User: Which surface of the Thorsellia FAD assembly factor SdhE does this nanobody cover?

Target: MTTHTNDNPLTPDQRARVKWACRRGMKELDLALMPFFDYEYDDLSYDEQVDFIRLLEHPDPDLFNWLMNKGLPQDEALQATIELIQNKNKQRGAVPYA

Starting nanobody: EVQLLESGGGLVQPGGSLRLSCAASGRNASKLAIGWFRQAPGKGREFVATINWDGSSTYYGDSVKGRFTISRDNSKNTAYLQMNSLRAEDTAVYYCAADVVPIRLSGDPEDYDYWGQGTQVTVSS

A model of the two together, with the target as the first chain:
């Protein structure tokens, strides 16, 4: 599903909470999550944004394993979120360090 | 859009018990954190309890720890607040609320996006 509809956008404070949660302090996770947030998050549907938020609640070992293809979350919507992150990151490519 | 409907309020004697329910409906209702707040006459909203989307984590206000228990049943999209050992100072309108960004459980009412209309709890002799 590629059609985007976001009829319930986050407030600036809510969005900042999500952005803050993307920084995990682990290089592999930061490189996957921070550029995804910066480039893709605002264009996600509301449902996709909610699922990304739920994903970020999980501890770093789970996120690392899922993003490195060492397992999948049980929740099918979270599985789709992992795939979305991986696909968007692959399509966008490496973001130069600033 | 998420809608929240509280029930279970009423009049009870000190030392008694009540169970409040918060029925959630709408898009992604089972994916939100649910919290309870209360407001006594002439006072601000006080945090009571919150529970994450899958029920695995809870957090309680200091004034209710040990007396109140929050739980949820996602097959019914309903959260519960079991209130035991009620005291006169528990008299308030109780509101359930939902947090769209449940990355960390929060006691700040500003972090909750959807609110019910409230249910009155009165603890009196």
């Amino acid at each position: 599903m590629t059609t985007h509809t976001n009829d319930n956008p986050l407030t600036p404070d809510q969005r900042a909470r999500v952005k803050w949660a993307c920084r995990r302090g682990m290089k592999e996770l930061d490189l996957a999550l921070m550029p995804f947030f910066d480039y893709e998050y605002d264009d996600l549907s509301y449902d996709e944004q909610v699922d990304f938020i739920r994903l970020l609640e999980h501890p770093d070992p789970d996120l690392f394993n899922w993003l490195m293809n060492k397992g999948l979350p049980q929740d099918e919507a979270l599985q789709a979120t992992i795939e979305l992150i991986q696909n968007k990151n692959k399509q966008r490519g490496a973001v130069p360090y600033a | 859009e998420v809608q929240l409907l509280e029930s279970g309020g009423g009049l009870v004697q000190p030392g008694g018990s009540l169970r409040l329910s918060c029925a959630a409906s709408g898009r992604n209702a089972s994916k939100l954190a649910i919290g309870w707040f209360r407001q006594a006459p002439g006072k601000g909203r006080e945090f009571v309890a919150t529970i994450n989307w899958d029920g695995s984590s809870t957090y309680y206000g200091d004034s209710v720890k040990g007396r109140f228990t929050i739980s949820r049943d996602n097959s019914k999209n309903t959260a519960y607040l079991q209130m035991n050992s009620l005291r006169a100072e528990d008299t308030a309108v109780y509101y359930c609320a939902a947090d769209v960004v449940p990355i960390r459980l929060s006691g700040d009412p500003e972090d909750y996006d959807y609110w019910g209309q409230g249910t009155q709890v009165t603890v009196s002799s």

Model: It covers a mostly helical face, including target Gln14 to Ala21 and Asp47 to Leu56, where hydrophobic side chains lie among charged ones. Numbering runs sequentially along each chain, without an antibody scheme. Every structure and effect on binding here comes from computation, not experiment. Each mutant is compared with the working design, the best so far.

User: Binder Pro102, in CDR3, grazes target Ile53 and Glu57. Does p.Pro102Leu undermine what the starting design does well?

Model: Yes, it undermines predicted binding, so proline stays. The mutant cannot be placed reliably on the target, which leaves crowding by the larger leucine as only a guess.

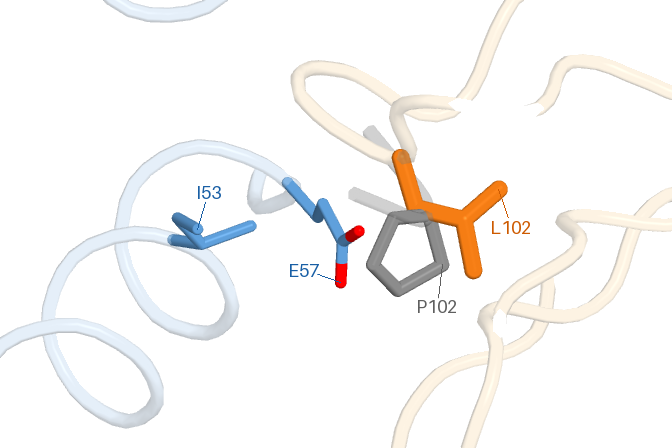
Binder edit p.Pro102Leu, with the old side chain gray, the new one orange, and target Ile53 and Glu57 blue. Only one of the repeated predictions is pictured each time, with dashes for its possible hydrogen bonds; the text counts only contacts that most of the models share.

User: Binder Asp113, in CDR3, hydrogen-bonds to target Gln14. I'm deciding whether to order p.Asp113Tyr. Does it bind better or worse?

Model: Far worse; predicted binding drops sharply, and aspartate stays. No dependable bound structure emerges, but a bulky ring plausibly cannot reproduce the short carboxylate's hydrogen bond.

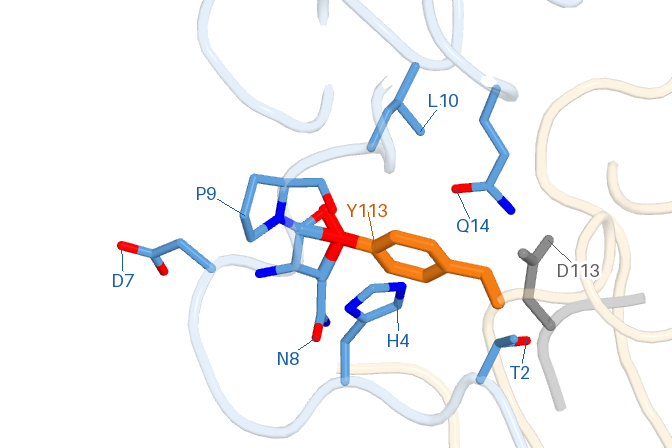
Binder edit p.Asp113Tyr near target Asn8, Leu10 and Gln14.

User: Binder Arg27, in CDR1, forms salt bridges with target Asp7 and Asp47, while CDR3's Ile103 rests against target Ala21, Ile53 and Leu56. Characterise the effect of p.Arg27Tyr with p.Ile103Met.

Model: Strongly unfavourable: computed binding suffers badly, and neither is kept. The mutant's placement is uncertain. Losing a charge or loosening a hydrophobic fit could each contribute, and the pair cannot separate them.

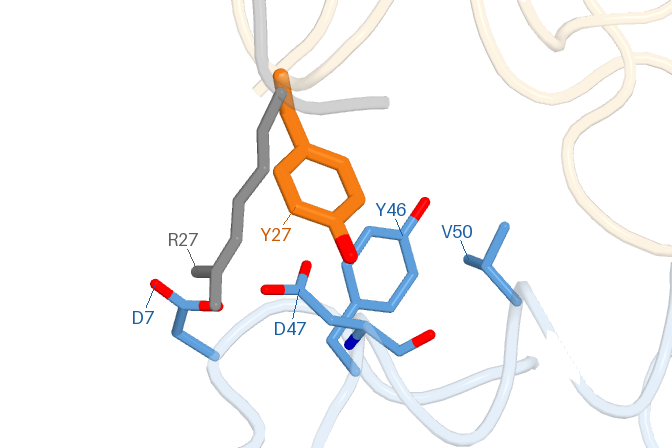
Binder edit p.Arg27Tyr, laid onto the earlier design's pose, near target Asp7 and Asp47.

User: Binder Lys31, in CDR1, pairs with target Asp51 and lies against Val50 and the like-charged Arg54. CDR3's Asp111 pairs with target Arg17. Would you expect p.Lys31Gln with p.Asp111Glu to loosen the hold?

Model: Yes, the predicted hold loosens, so both are dropped. There is no trustworthy pose to inspect. Glutamine gives up a salt bridge whereas glutamate keeps its charge, though either edit could be responsible.

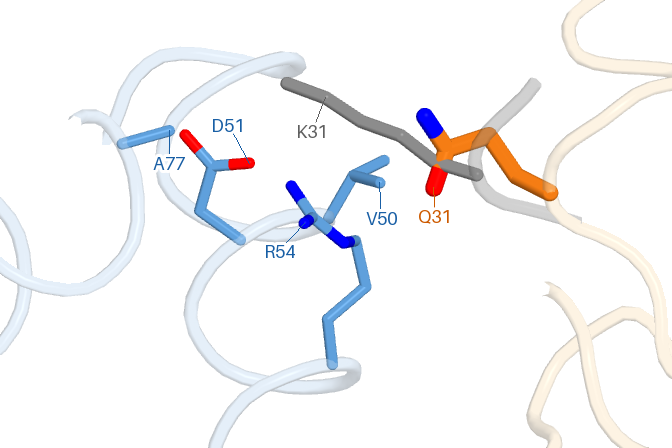
Binder edit p.Lys31Gln near target Val50, Asp51 and Arg54.

User: Does p.Asp111Gly, removing that binder carboxylate from target Arg17, undermine the working design?

Model: No, it keeps pace in the predictions, though without a gain it is not adopted. Glycine only brushes target Arg17. The salt bridge seems dispensable, perhaps because binder Asp99 also pairs with that arginine.

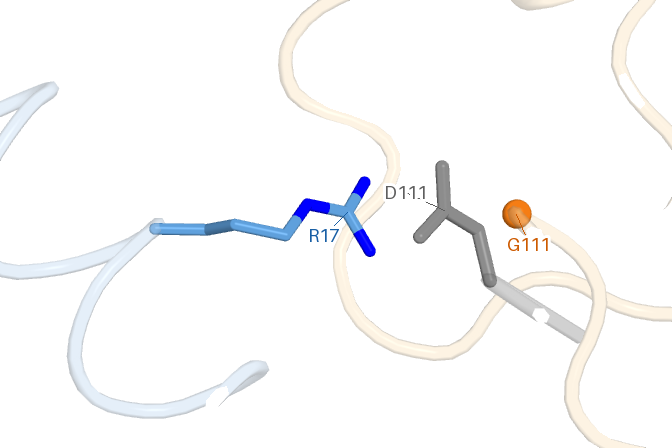
Binder edit p.Asp111Gly beside target Arg17.

User: Binder Ser57, in CDR2, has no consistent contact with the target. If I order p.Ser57Arg, should it bind better or worse?

Model: Better; predicted binding improves, and this becomes the working design. The arginine forms a salt bridge with target Glu57, and binder Ile103 gains contact with target Val18. The long, positive side chain probably reaches an acid that serine cannot.

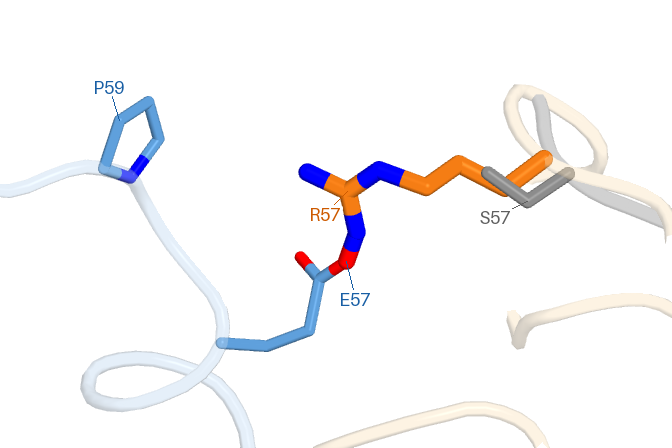
Binder edit p.Ser57Arg near target Glu57 and Pro59.

User: In CDR3, Val100 skims target Leu10, Gln14, Tyr46 and Ile53, while binder Ile103 now meets target Val18, Ala21 and Ile53. Characterise p.Val100Ile with p.Ile103Leu.

Model: Unfavourable: modelled binding suffers, and neither is kept. Binder Ile100 still only skims the surface. Binder Leu103 adds target Leu56, and binder Trp53 gains a hydrogen bond to target Glu57. However, binder Arg27 loses target Asp7, and binder Pro102 loses its packing against target Ile53. Reshaping the loop may cost more than it adds.

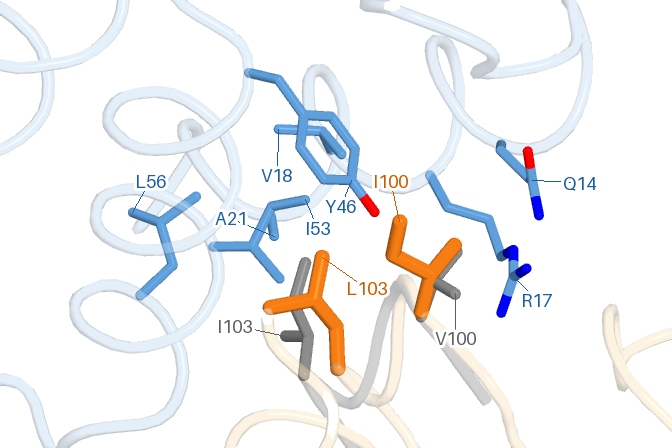
Binder edits p.Val100Ile and p.Ile103Leu near target Val18, Ala21, Ile53 and Leu56.

User: CDR1's Asn28 hydrogen-bonds to target Asp47 and touches Val50, while CDR3's Tyr114 grazes target Asn8. Would p.Asn28Gln with p.Tyr114Arg loosen the hold?

Model: Yes, it is predicted to loosen, so both are dropped. The glutamine keeps those contacts and adds target Tyr46, and the arginine still just grazes target Asn8. The contacts do not explain the decline.

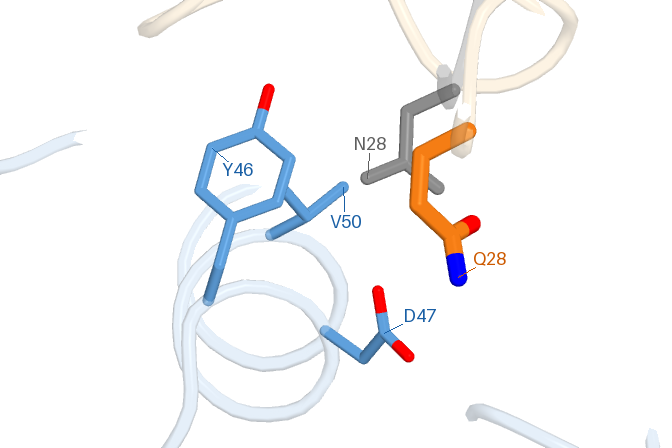
Binder edit p.Asn28Gln near target Tyr46, Asp47 and Val50.

User: Binder Ser106, in CDR3, makes no lasting target contact. Does p.Ser106Arg undermine the working design?

Model: Yes, it undermines computed binding, and serine stays. The arginine finds no partner either. Binder Val101 gains target Val18, but binder Ile103 loses it, and both binder Pro102 and Ile103 lose target Ile53. That suggests an indirect disturbance of the loop.

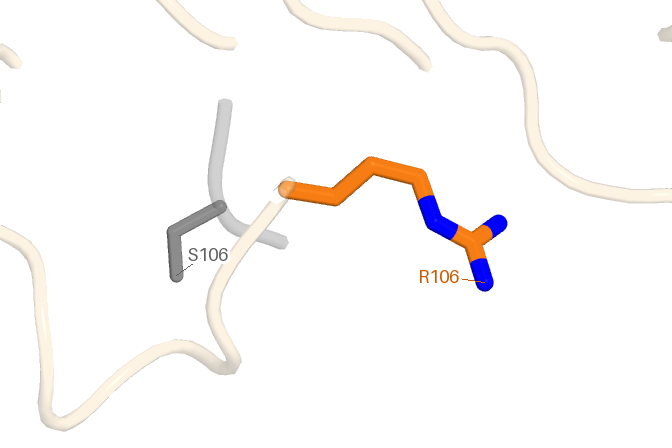
Binder edit p.Ser106Arg, with no target residue close enough to draw.

User: Binder Arg57 pairs with target Glu57. CDR3's Val101 nestles against target Gln14, Arg17 and Ile53, with a backbone hydrogen bond to that arginine. Before I order p.Arg57Glu with p.Val101Ala, is it better or worse?

Model: Far worse; expected binding drops steeply, and both are discarded. The complex is too uncertain to read. Facing acid with acid and shrinking a hydrophobic contact could both hurt, in unknown shares.

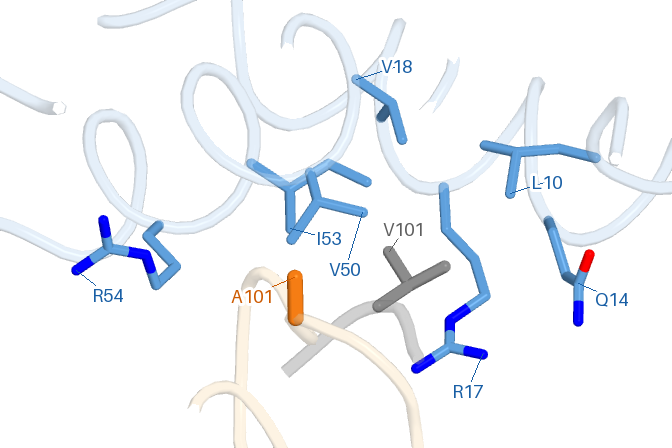
Binder edit p.Val101Ala, laid onto the earlier design's pose, near target Gln14, Arg17 and Ile53.

User: Binder Pro102 currently leans on target Ile53. Characterise p.Pro102Gly.

Model: Neutral: predicted binding is essentially unaltered, so proline stays. Glycine lightly touches target Arg17, Arg54 and Glu57. Hydrogen bonds appear elsewhere, to target Arg54 and Glu57, while binder Val101 loses its backbone bond and its contact with target Ile53. Gains and losses may cancel.

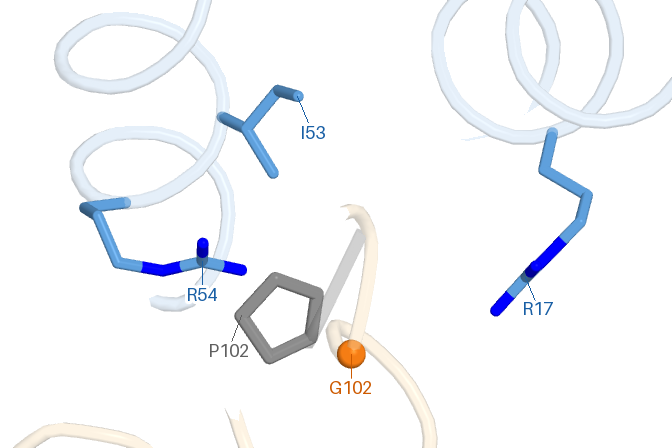
Binder edit p.Pro102Gly near target Arg17, Ile53 and Arg54.

User: Binder Trp53, in CDR2, lies against target Arg54, Glu57 and His58. Would you expect p.Trp53Tyr to loosen the hold?

Model: No, it tightens the predicted hold and joins the working design. Tyrosine still meets target Arg54 and Glu57, and it hydrogen-bonds to His58. Binder Pro102 shifts from target Ile53 to Glu57, and binder Ile103 loses target Val18 and Ile53. A smaller ring with a hydroxyl probably suits this polar patch.

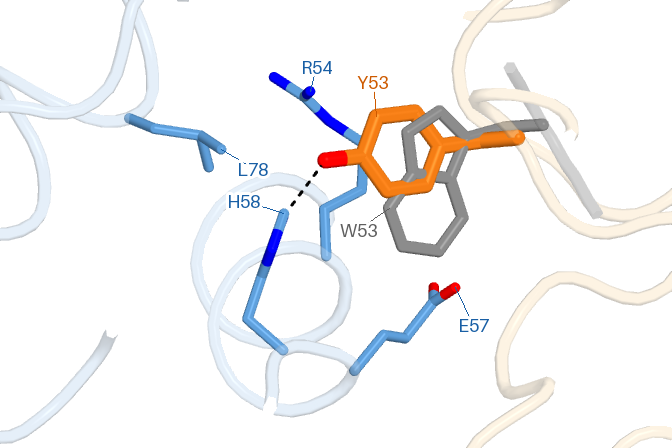
Binder edit p.Trp53Tyr near target Arg54, Glu57 and His58.

User: Binder Lys31 still pairs with target Asp51, beside Val50 and Arg54. Does p.Lys31Tyr undermine the working design?

Model: Yes, it severely undermines predicted binding, so lysine stays. Tyrosine contacts target Val50, Ile53 and Arg54 but cannot form the salt bridge. Among other rearrangements, binder Arg27 loses target Asp47. Together with the earlier glutamine mutant, this suggests the lysine's charge matters despite the nearby target arginine.

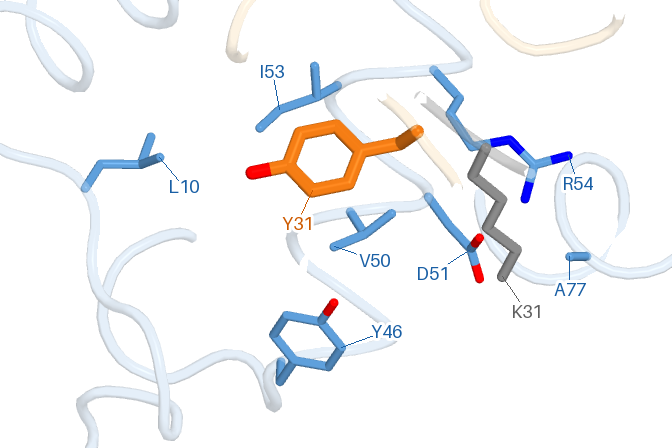
Binder edit p.Lys31Tyr near target Val50, Asp51, Ile53 and Arg54.

User: CDR1's Leu32 has no stable target contact, and binder Val100 skims target Leu10, Tyr46, Val50 and Ile53. I'm considering p.Leu32Phe with p.Val100Arg. Better or worse?

Model: Far better; computed binding improves greatly, and both enter the working design. Phenylalanine settles against target Val50, while arginine hydrogen-bonds to target Gln14, Tyr46 and the backbone of Asn8. Both seem to fill underused space, though this mutant cannot divide the credit.

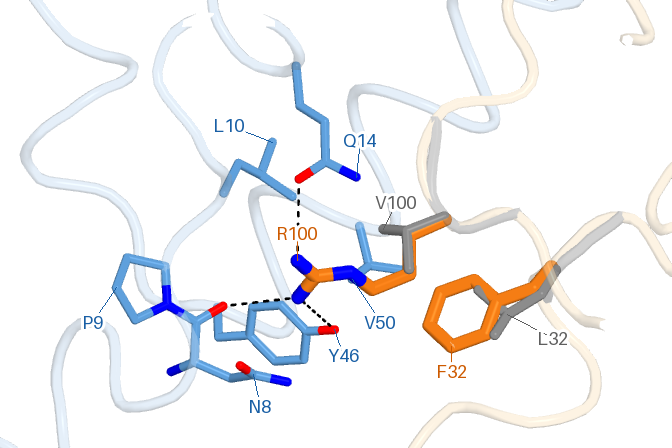
Binder edits p.Leu32Phe and p.Val100Arg near target Asn8, Gln14, Tyr46 and Val50.

User: Characterise p.Arg100Lys, which replaces the binder's new partner for target Asn8, Gln14 and Tyr46.

Model: Unfavourable: predicted binding suffers, and arginine stays. Lysine rests on target Leu10 without those hydrogen bonds, and binder Pro102 loses target Glu57. Charge alone appears insufficient, since arginine's broad guanidinium group can span acceptors that lysine's amine cannot.

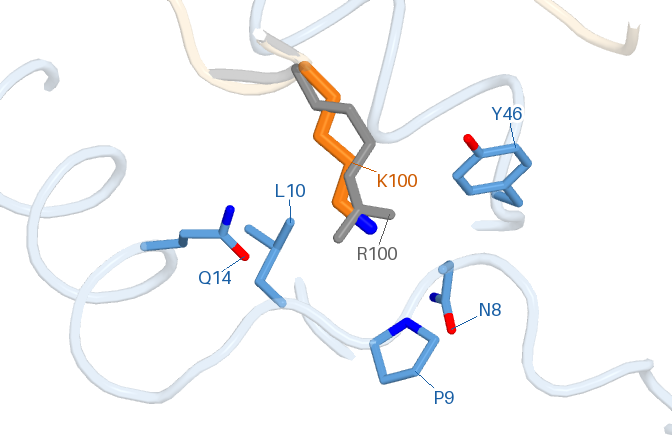
Binder edit p.Arg100Lys near target Asn8, Leu10, Gln14 and Tyr46.

User: Binder Tyr53 hydrogen-bonds to target His58, and binder Pro102 touches target Glu57. Would p.Tyr53Phe with p.Pro102Val loosen the hold?

Model: Yes, the modelled hold loosens, and neither is kept. Phenylalanine contacts target Arg54, Glu57 and His58 without the hydrogen bond. The new valine meets target Ile53 and Arg54, binder Val101 loses target Ile53, and binder Arg100 gains target Pro9 and Leu10. Either the missing hydroxyl or the altered loop could be responsible.

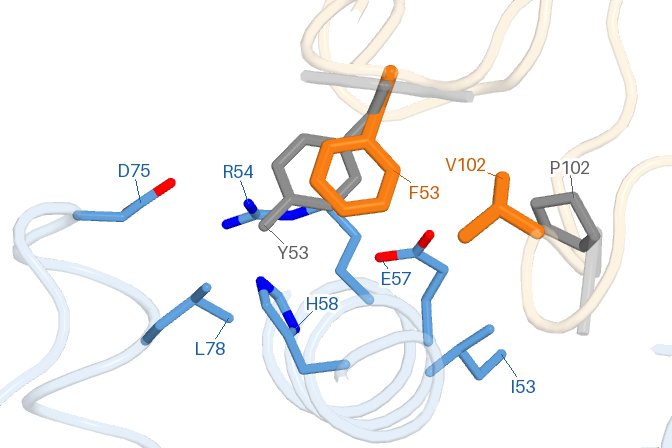
Binder edits p.Tyr53Phe and p.Pro102Val near target Ile53, Arg54, Glu57 and His58.

User: Binder Tyr114 now just brushes target Tyr46. Does p.Tyr114Gln undermine the working design?

Model: Yes, it undermines expected binding, so tyrosine stays. Glutamine has no regular target partner, although binder Asp99 gains a salt bridge with target Arg17 and binder Val101 gains target Val18. These contacts leave the loss unexplained; the ring might support CDR3's shape.

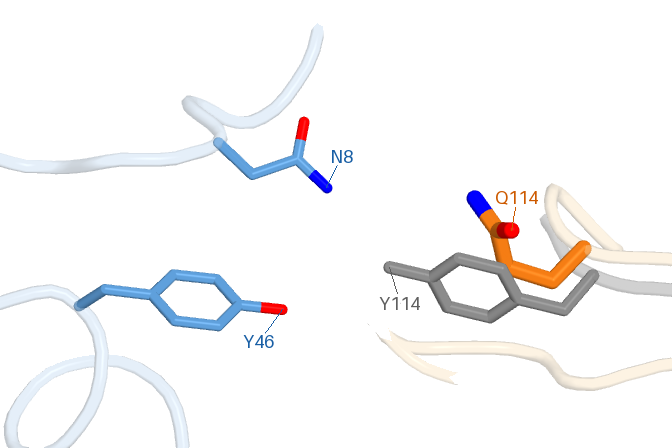
Binder edit p.Tyr114Gln near target Asn8 and Tyr46.

User: Binder Arg27 bridges target Asp7 and Asp47. If I order p.Arg27Asn, is it better or worse?

Model: Neither; predicted binding is about the same, and arginine stays. Asparagine hydrogen-bonds to target Asp47, so a neutral polar contact seems enough here.

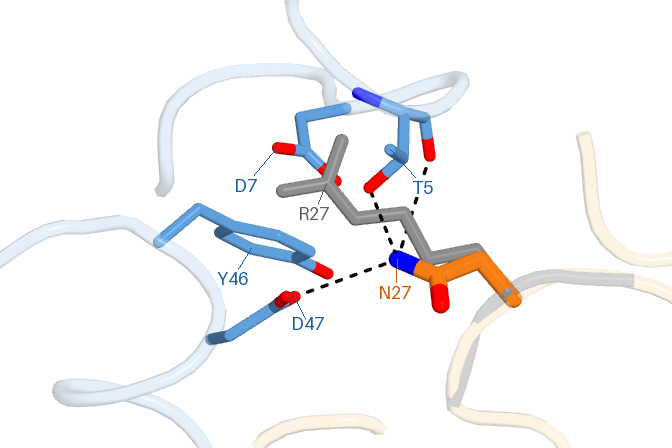
Binder edit p.Arg27Asn near target Asp7 and Asp47.

User: Binder Phe32 sits against target Val50. Characterise p.Phe32Tyr.

Model: Strongly unfavourable: computed binding suffers greatly, and phenylalanine stays. Tyrosine keeps no consistent target contact. Leucine also lacks one, so the loss may reflect the missing packing, perhaps because the hydroxyl fits poorly in a nonpolar spot.

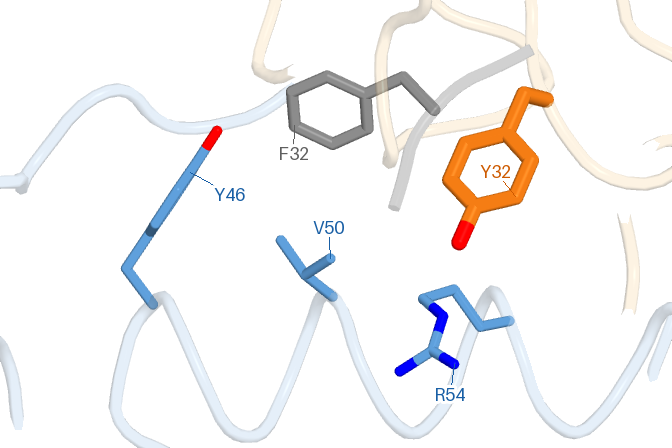
Binder edit p.Phe32Tyr near target Tyr46, Val50 and Arg54.

User: Which design comes out best overall?

Model: The one carrying p.Leu32Phe, p.Trp53Tyr, p.Ser57Arg and p.Val100Arg. It is predicted to bind far better than the start, with a confidently modelled interface.

Final nanobody: EVQLLESGGGLVQPGGSLRLSCAASGRNASKFAIGWFRQAPGKGREFVATINYDGSRTYYGDSVKGRFTISRDNSKNTAYLQMNSLRAEDTAVYYCAADRVPIRLSGDPEDYDYWGQGTQVTVSS

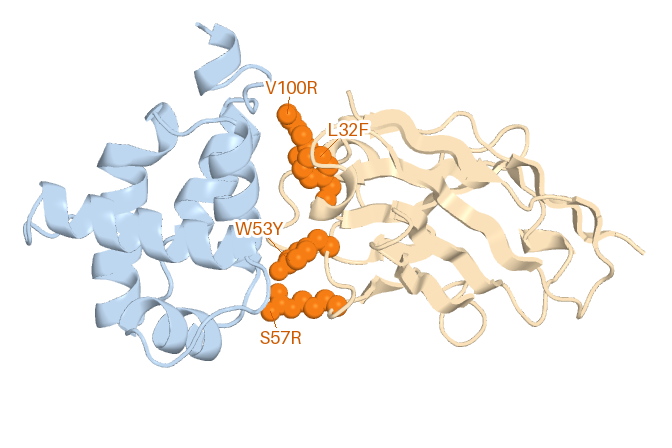
The whole final complex, with the target pale blue, the binder pale orange and side chains that differ from the start as orange spheres.

User: What does this target want from a binder?

Model: In CDR3, the predictions favour arginine at 100 for hydrogen bonds to target Asn8, Gln14 and Tyr46, and aspartate at 113 for target Gln14. Binder Val101 and Ile103 supply hydrophobic contact, though neither is edited alone.

In CDR1, they favour lysine at 31 opposite target Asp51, and phenylalanine at 32 against target Val50. In CDR2, they favour tyrosine at 53 for target His58, and arginine at 57 for target Glu57, whose backbone it hydrogen-bonds to in the final model. The salt bridges from binder positions 27 and 111 appear replaceable.

The predictions discourage tyrosine at binder 31, 32 or 113, lysine at 100 and larger side chains at 102. They also discourage arginine at 106 and replacing binder Tyr114, even though those positions scarcely meet the target.